# Reading a minibinder interface on a bacterial four helix bundle protein

The target, a four helix bundle protein from bacteria: MGRTLPTFTGIIDSEIESWSKYKRGLRKEDQEIFDDLFRAARIHLAENFYAMRTIPFESIVISMLIEQRKLIKKLQEQIERSNSIEILT

The starting minibinder, 78 residues long: SKPFRDMSPAERYRKVDRATARHPESAGFVGGTYLMADYTLRYGAGAPIARGLAAAFEDGLDEYFDLLAQLDAIAAVQ

The predicted pose of the binder on its target:
């Protein structure tokens, strides 16, 4: 009889469910933001699976930080592009 | 100006509300980052890693607010 290893998708779903009472207490617009935060963990599913942290929360939150840093960098690049265009004109 | 971590709760809400009103596309980032800082502190149970992660989210907010201010300054010149 083989043992079934947990999938990281299942780990994410369990983490979200463990916070369901917290989520239900949020305003509706904040509930949508809460759900969207966990998309970062799904984007980095393979990285989270390979990390296999004893406390999965750690790698899930790092995935969220990575996606937030990407948005900051993207905005920085937009500002730099705008300044470059102004210099040329 | 004052770092987000040094603001009172009322100051933080006003900062977030003003930023999202002026830049509606930022609501997901600003709101999500604020919620993650709060979530991490409440449910990280005082662990050093939880405090470090919350600080990283708050530092990201300060960086993002600075970038939004730069966008506003560019728009004002044009």
């Amino acid at each position: 009889m083989g043992r079934t290893l947990p999938t990281f998708t299942g780990i994410i779903d369990s983490e979200i469910e463990s916070w369901s009472k917290y989520k239900r207490g949020l305003r509706k617009e904040d509930q949508e933001i809460f759900d969207d935060l966990f998309r970062a963990a799904r984007i980095h599913l393979a990285e989270n699976f390979y990390a296999m942290r004893t406390i999965p929360f750690e790698s899930i939150v790092i995935s969220m930080l990575i996606e937030q840093r990407k948005l900051i960098k993207k905005l920085q690049e937009q500002i730099e592009r705008s300044n470059s265009i102004e210099i040329l004109t | 100006s004052k770092p987000f971590r040094d603001m009172s709760p009322a100051e933080r809400y006003r900062k977030v509300d003003r930023a999202t009103a002026r830049h509606p596309e930022s609501a997901g980032f600003v709101g999500g980052t604020y919620l993650m800082a709060d979530y991490t502190l409440r449910y990280g149970a005082g662990a050093p890693i939880a405090r470090g992660l919350a600080a990283a989210f708050e530092d990201g907010l300060d960086e993002y607010f600075d970038l939004l201010a730069q966008l506003d300054a560019i728009a004002a010149v044009q």

The site is mostly helical. Binder helix 2 faces target residues that include W19, Y22, I33, M64 and Q68, while binder helix 3 runs along the target from E58 to I79. All structures and outcomes here are computed, and none comes from a binding experiment.

Each mutant is made from, and compared with, the working design: the best design so far, initially the starting sequence.

## Y64R

Can arginine replace the tyrosine at position 64 of binder helix 3?

Prediction: Y64R lowers predicted affinity and is set aside. The tyrosine rests against target L75, and with arginine the binder has no reliable placement. A charged side chain is probably a poor partner for that leucine.

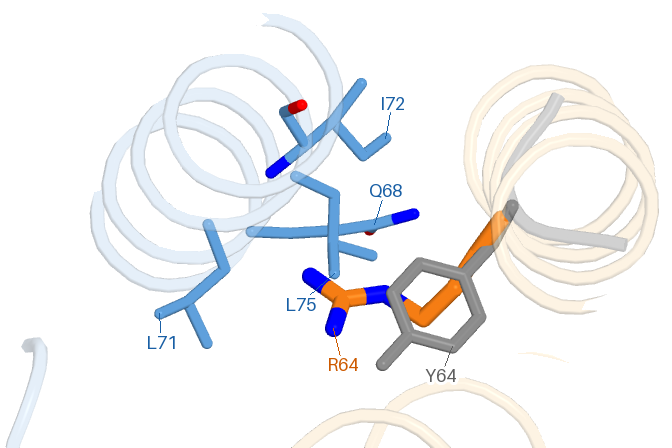
Y64R beside target Q68, L71, I72 and L75, with the old side chain in gray, the new one in orange and target residues in blue. In every panel, a dashed line is a polar contact in that particular model; the text follows the consensus of the predictions, so the two can differ.

## L67S

What happens when a leucine one turn along becomes serine?

Prediction: L67S gives a poorer predicted binder and is dropped. Binder L67 lies against target L75, Q76 and I79. The mutant's position is uncertain, but a small polar serine would presumably leave this largely nonpolar patch uncovered.

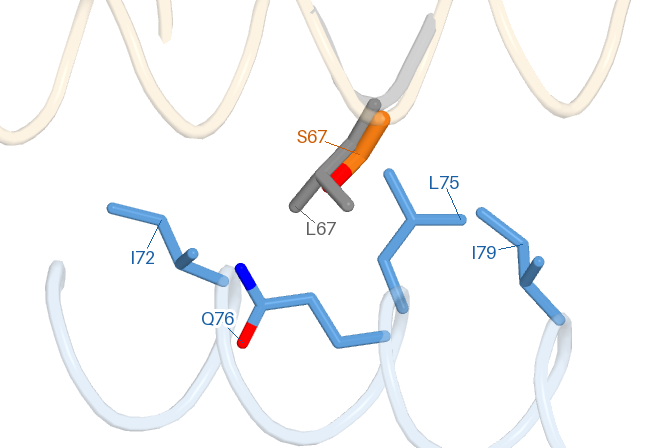
L67S with target I72, L75, Q76 and I79.

## L35V/L71F

Can one binder leucine shrink and another grow if both stay hydrophobic?

Prediction: With L35V/L71F, the modelled interface deteriorates sharply, and neither edit is kept. Binder L35 on helix 2 meets target D30 and I33, while binder L71 on helix 3 meets target L75 and I79. The mutant yields no dependable complex. Shape may matter as well as hydrophobicity, though either edit could be responsible.

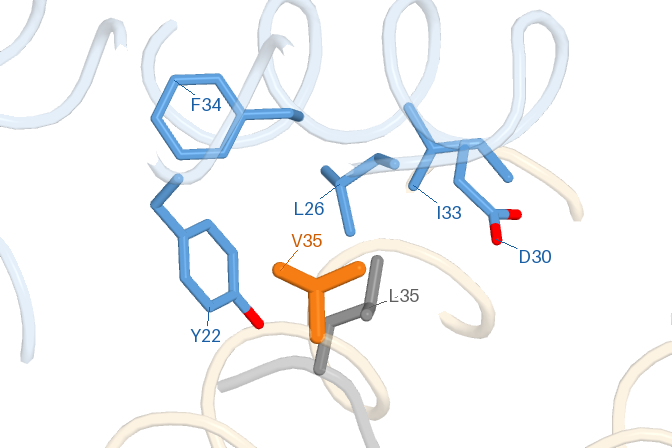
L35V among target Y22, L26, D30, I33 and F34.

## Y39F/L67F

How does the binder fare with a new phenylalanine on each contacting helix?

Prediction: Y39F/L67F is expected to be a much weaker binder and is discarded. Binder Y39 hydrogen bonds to target E15 and W19 and leans on target W19 and F57. Phenylalanine lacks its hydroxyl, and at binder position 67 it adds bulk beside target L75 and I79. Either change might hurt, and the mutant's contacts are too uncertain to say which.

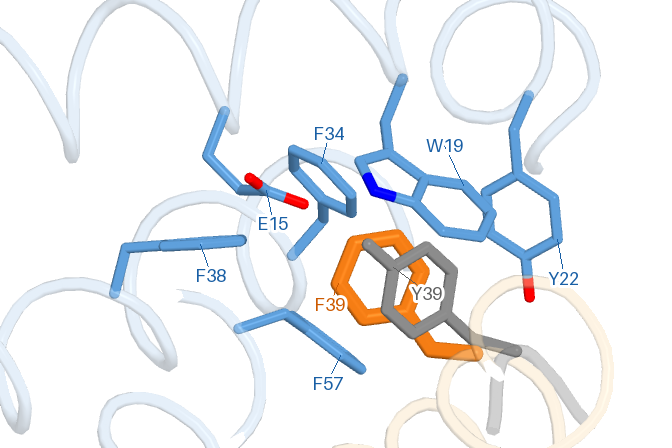
Y39F near target E15, W19, Y22 and F57.

## T33K

Does lysine suit a polar position on binder helix 2?

Prediction: Predicted affinity is lower for T33K, so threonine stays. Binder T33 hydrogen bonds to target Q68, whereas the mutant cannot be placed with confidence. Lysine can donate hydrogen bonds too, but may be too long for this one.

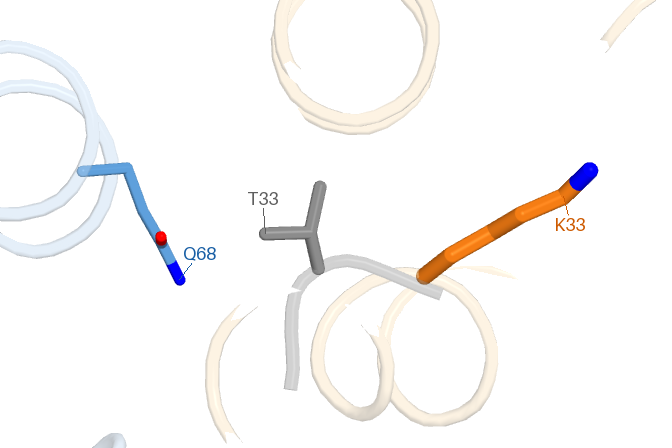
T33K laid onto the earlier design's pose, beside target Q68.

## T40L

What if another threonine on binder helix 2 becomes leucine?

Prediction: T40L improves the modelled interface and joins the working design. Threonine only grazes target F57, and leucine grazes both target F57 and V61. Binder M36 trades target L37 for target F57, while target W19 loses its hydrogen bond with binder Y39 and its packing with binder Y43. Leucine may suit the nonpolar surroundings, but these contacts do not clearly explain the gain.

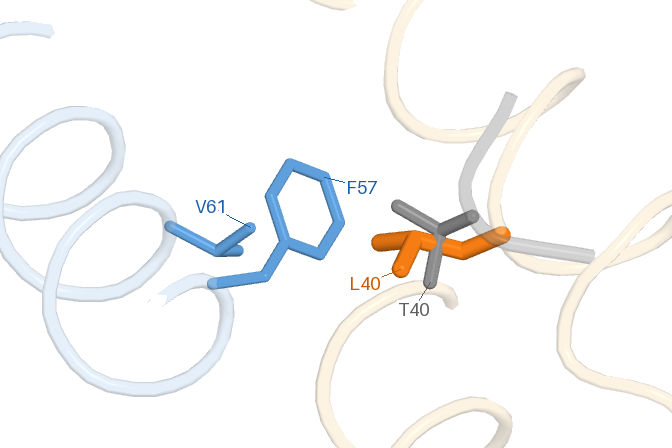
T40L next to target F57 and V61.

## G28P/A50F

What follows from putting proline in binder helix 2 and phenylalanine in helix 3?

Prediction: G28P/A50F is a far better predicted binder, and both edits are carried forward. Binder A50 has no steady partner, but the new ring packs against target F57 and E58. Binder G28 brushes target I33, and proline brushes target Q68 as well. Added packing and a stiffer backbone could each contribute, and this mutant does not separate them.

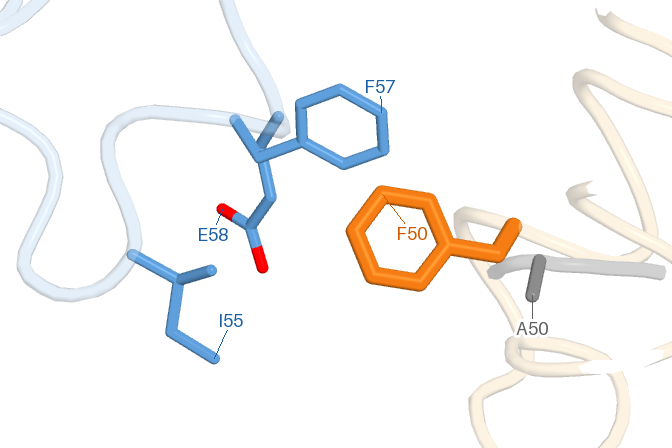
A50F facing target I55, F57 and E58.

## F50R

With target E58 so close, what does arginine do at binder position 50?

Prediction: F50R makes predicted affinity much lower, so phenylalanine remains. Arginine still touches target F57 and replaces packing against target E58 with a salt bridge. This suggests that a broad nonpolar ring is worth more here than a charge pair, which must pay for shedding water.

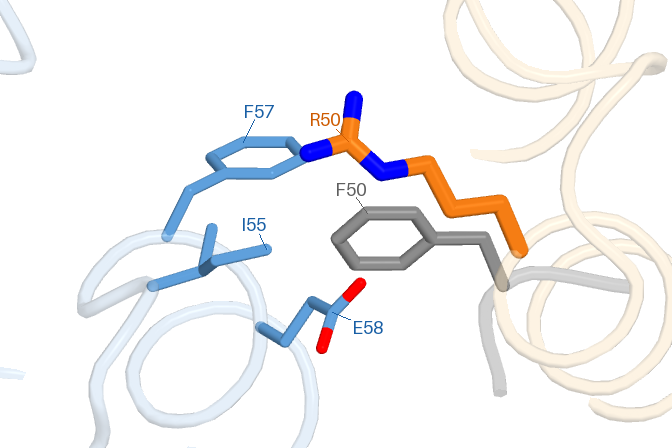
F50R alongside target I55, F57 and E58.

## G32I/L67G

Suppose binder helix 2 gains a side chain while helix 3 loses one?

Prediction: G32I/L67G is expected to be a weaker binder and is not retained. Binder I32 packs against target L37 and Q68, which glycine only skims, and new contacts appear with target R27. Binder G67, however, hardly reaches target L75 and I79. As with L67S, losing the leucine plausibly costs packing, although G32I may share the blame.

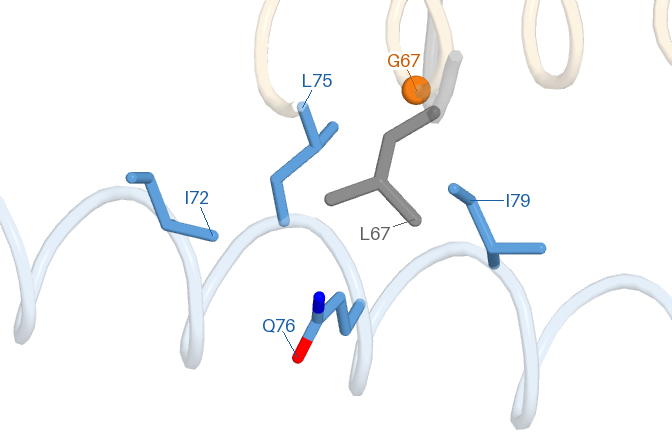
L67G opposite target I72, L75, Q76 and I79.

## F29V

How does valine compare with phenylalanine at position 29 of binder helix 2?

Prediction: The modelled interface deteriorates with F29V, which is left behind. Binder F29 contacts target Q68, L71 and I72, and its backbone hydrogen bonds to that glutamine. Valine keeps only target L71. The lost hydrogen bond may matter, since a side chain can influence how its backbone sits.

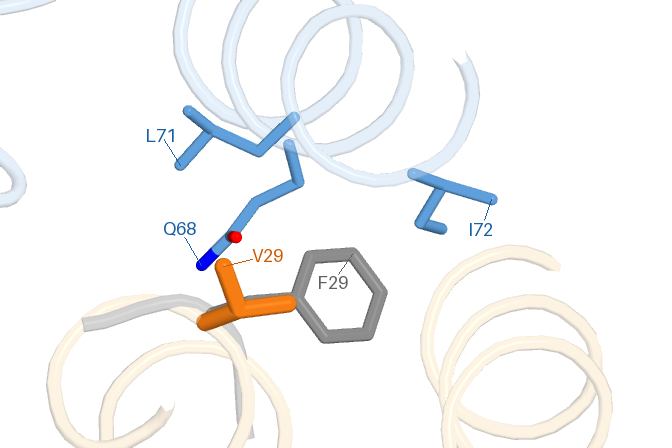
F29V with target Q68, L71 and I72.

## L35F/F57L

Can a binder leucine and phenylalanine trade places?

Prediction: L35F/F57L is a far poorer predicted binder, and the working design stands. Binder L35 sits against target L26 and I33, and binder F57 on helix 3 covers target V61, M64 and L65. No trustworthy arrangement emerges after the swap. Crowding at the first site or underfilling at the second could account for it.

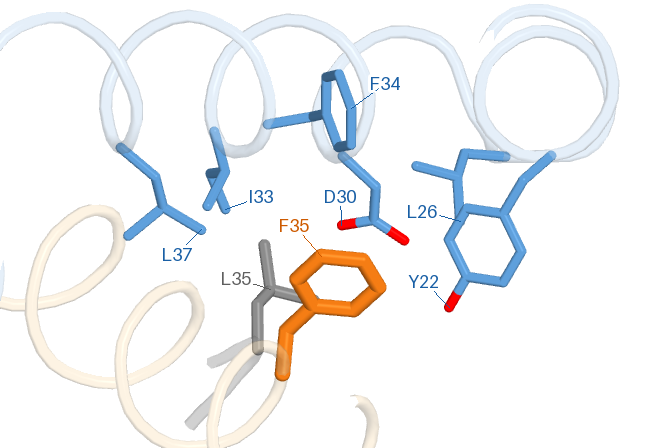
L35F amid target Y22, L26, I33, F34 and L37.

## M36F

What does an aromatic ring do at position 36 of binder helix 2?

Prediction: M36F has much lower predicted affinity and is rejected. Methionine contacts target M64, while phenylalanine also reaches target W19, L37, F38 and F57. Meanwhile binder Y39 loses target F57, and binder L40 loses target V61. The rigid ring seems to displace its neighbours, so touching more residues need not mean fitting better.

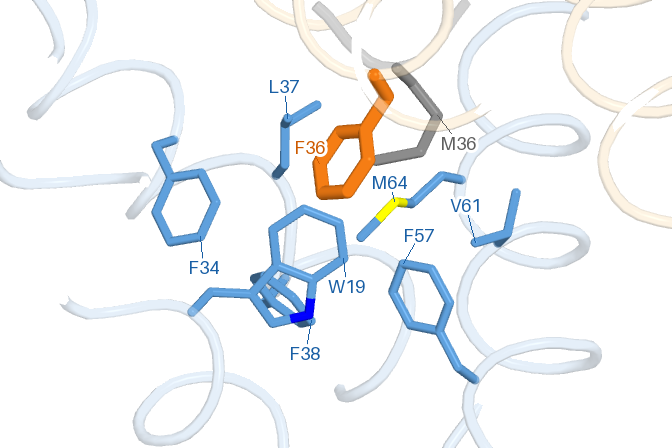
M36F surrounded by target W19, L37, F38, F57 and M64.

## E63W/Q78R

What comes of tryptophan on helix 3 and arginine at the binder's tail?

Prediction: Under E63W/Q78R the modelled interface deteriorates greatly, and both edits are dropped. Binder E63 forms a salt bridge with target R69, which tryptophan gives up for packing against target I72. Binder R78 turns a faint contact with target E86 into a salt bridge. A bridge on a terminal loop may be poor compensation, though the edits are not tested apart.

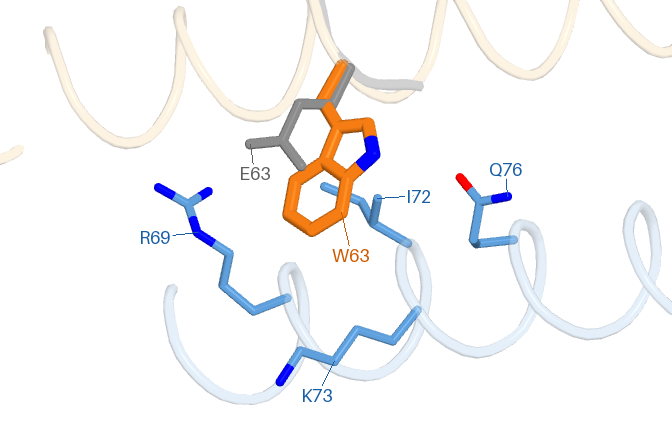
E63W near target R69, I72, K73 and Q76.

## Y39M/F50T

Can methionine and threonine take over from two binder aromatics?

Prediction: Y39M/F50T is expected to bind far more weakly, so both rings stay. Binder M39 keeps the tyrosine's contacts with target W19 and Y22 but exchanges target F57 for F34 and F38. Binder T50 loses target F57 and scarcely meets target E58. Both edits thus withdraw from the same target ring, a likely source of the loss.

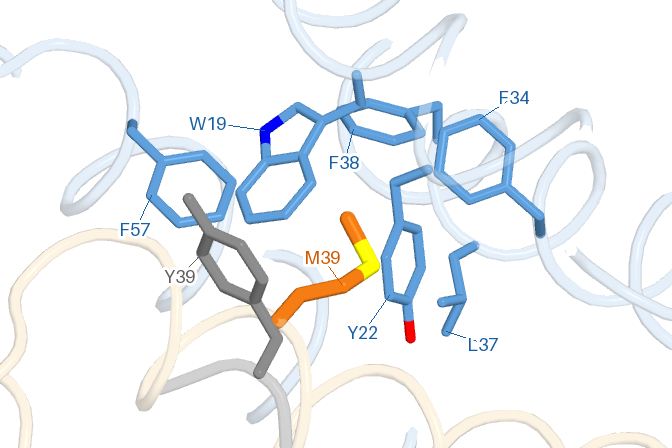
Y39M among target W19, Y22, F34, F38 and F57.

## F29T

What does threonine do at binder position 29?

Prediction: Predicted affinity is higher with F29T, which enters the working design. Threonine gives up the ring's packing against target Q68 and I72 but keeps target L71 and the backbone hydrogen bond to target Q68. Binder Y13 gains a hydrogen bond to target R27, and binder L35 reaches target L37. Similarly sized valine loses the backbone bond, so threonine's polarity may help beside the glutamine.

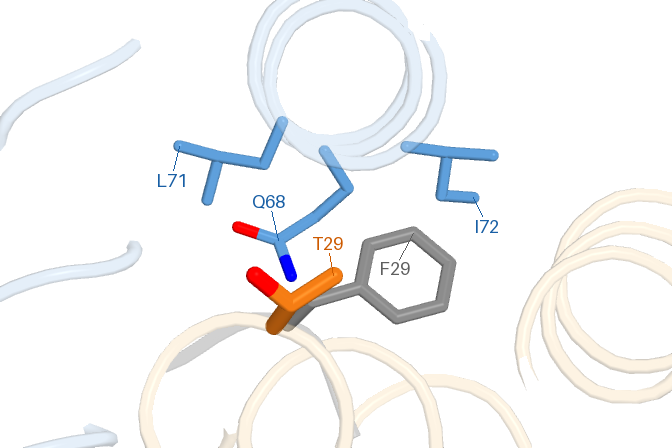
F29T beside target Q68, L71 and I72.

## G31E/L40S

How does binder helix 2 respond to two more polar side chains?

Prediction: G31E/L40S is a much poorer predicted binder and is not adopted. Binder G31 only grazes target I33. Glutamate packs there and bridges to target R27, but also approaches the negative charge of target D30. Binder S40 retains little of leucine's contact with target V61, and binder P28 loses its backbone bond to target Q68. Repulsion, lost contacts or both may outweigh the bridge.

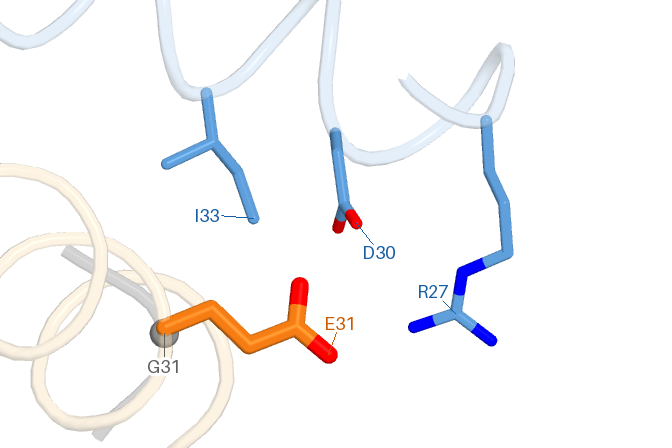
G31E with target R27, D30 and I33.

## G32F/F50R

What if arginine at binder position 50 is paired with phenylalanine at 32?

Prediction: Predicted affinity falls steeply for G32F/F50R, leaving the working design unchanged. Binder G32 lightly touches target I33, L37 and Q68, and binder F50 lies against target F57 and E58. The mutant finds no convincing placement. F50R is already very costly alone, so the effect of G32F remains unknown.

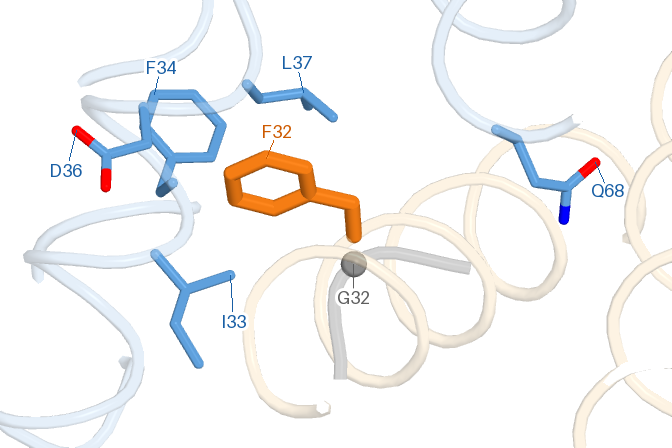
G32F near target I33, F34, L37 and Q68.

## T40L/G28P/A50F/F29T

The best design overall carries these four edits and is a far better predicted binder than the start, with a confidently modelled interface.

Its sequence: SKPFRDMSPAERYRKVDRATARHPESAPTVGGTYLMADYLLRYGAGAPIFRGLAAAFEDGLDEYFDLLAQLDAIAAVQ

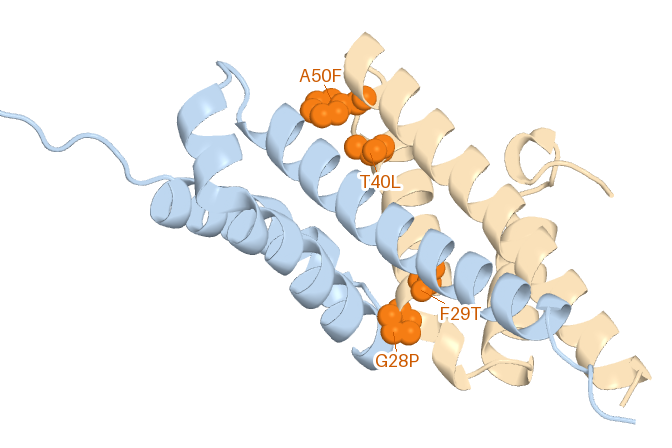
The whole final complex, with the target in pale blue, the binder in pale orange and the side chains that differ from the start as orange spheres.

## What this target wants from a binder

The predictions favor a fitted, largely nonpolar face across two binder helices. On helix 2, that means L35 against target L26, I33, F34 and L37, flexible M36 against target M64, Y39 against target W19, Y22 and F57, and L40 beside target V61. On helix 3, it means F50 against target F57 and E58, binder F57 over target V61, M64 and L65, and binder Y64, L67 and L71 along the target from I72 to I79. Support for binder L35, Y39, F57 and L71 comes only from paired edits, as does that for P28.

The favored polar contacts are specific: target Q68 takes hydrogen bonds from binder T33 and the backbones of binder P28 and T29, and target R69 pairs with binder E63. At binder position 29, small polar threonine is preferred to phenylalanine or valine.

The predictions argue against long positive side chains at binder positions 33, 50 and 64, phenylalanine at 36, and small residues at 67. They also caution against trading an established contact for a new salt bridge, since no mutant that does so raises predicted affinity.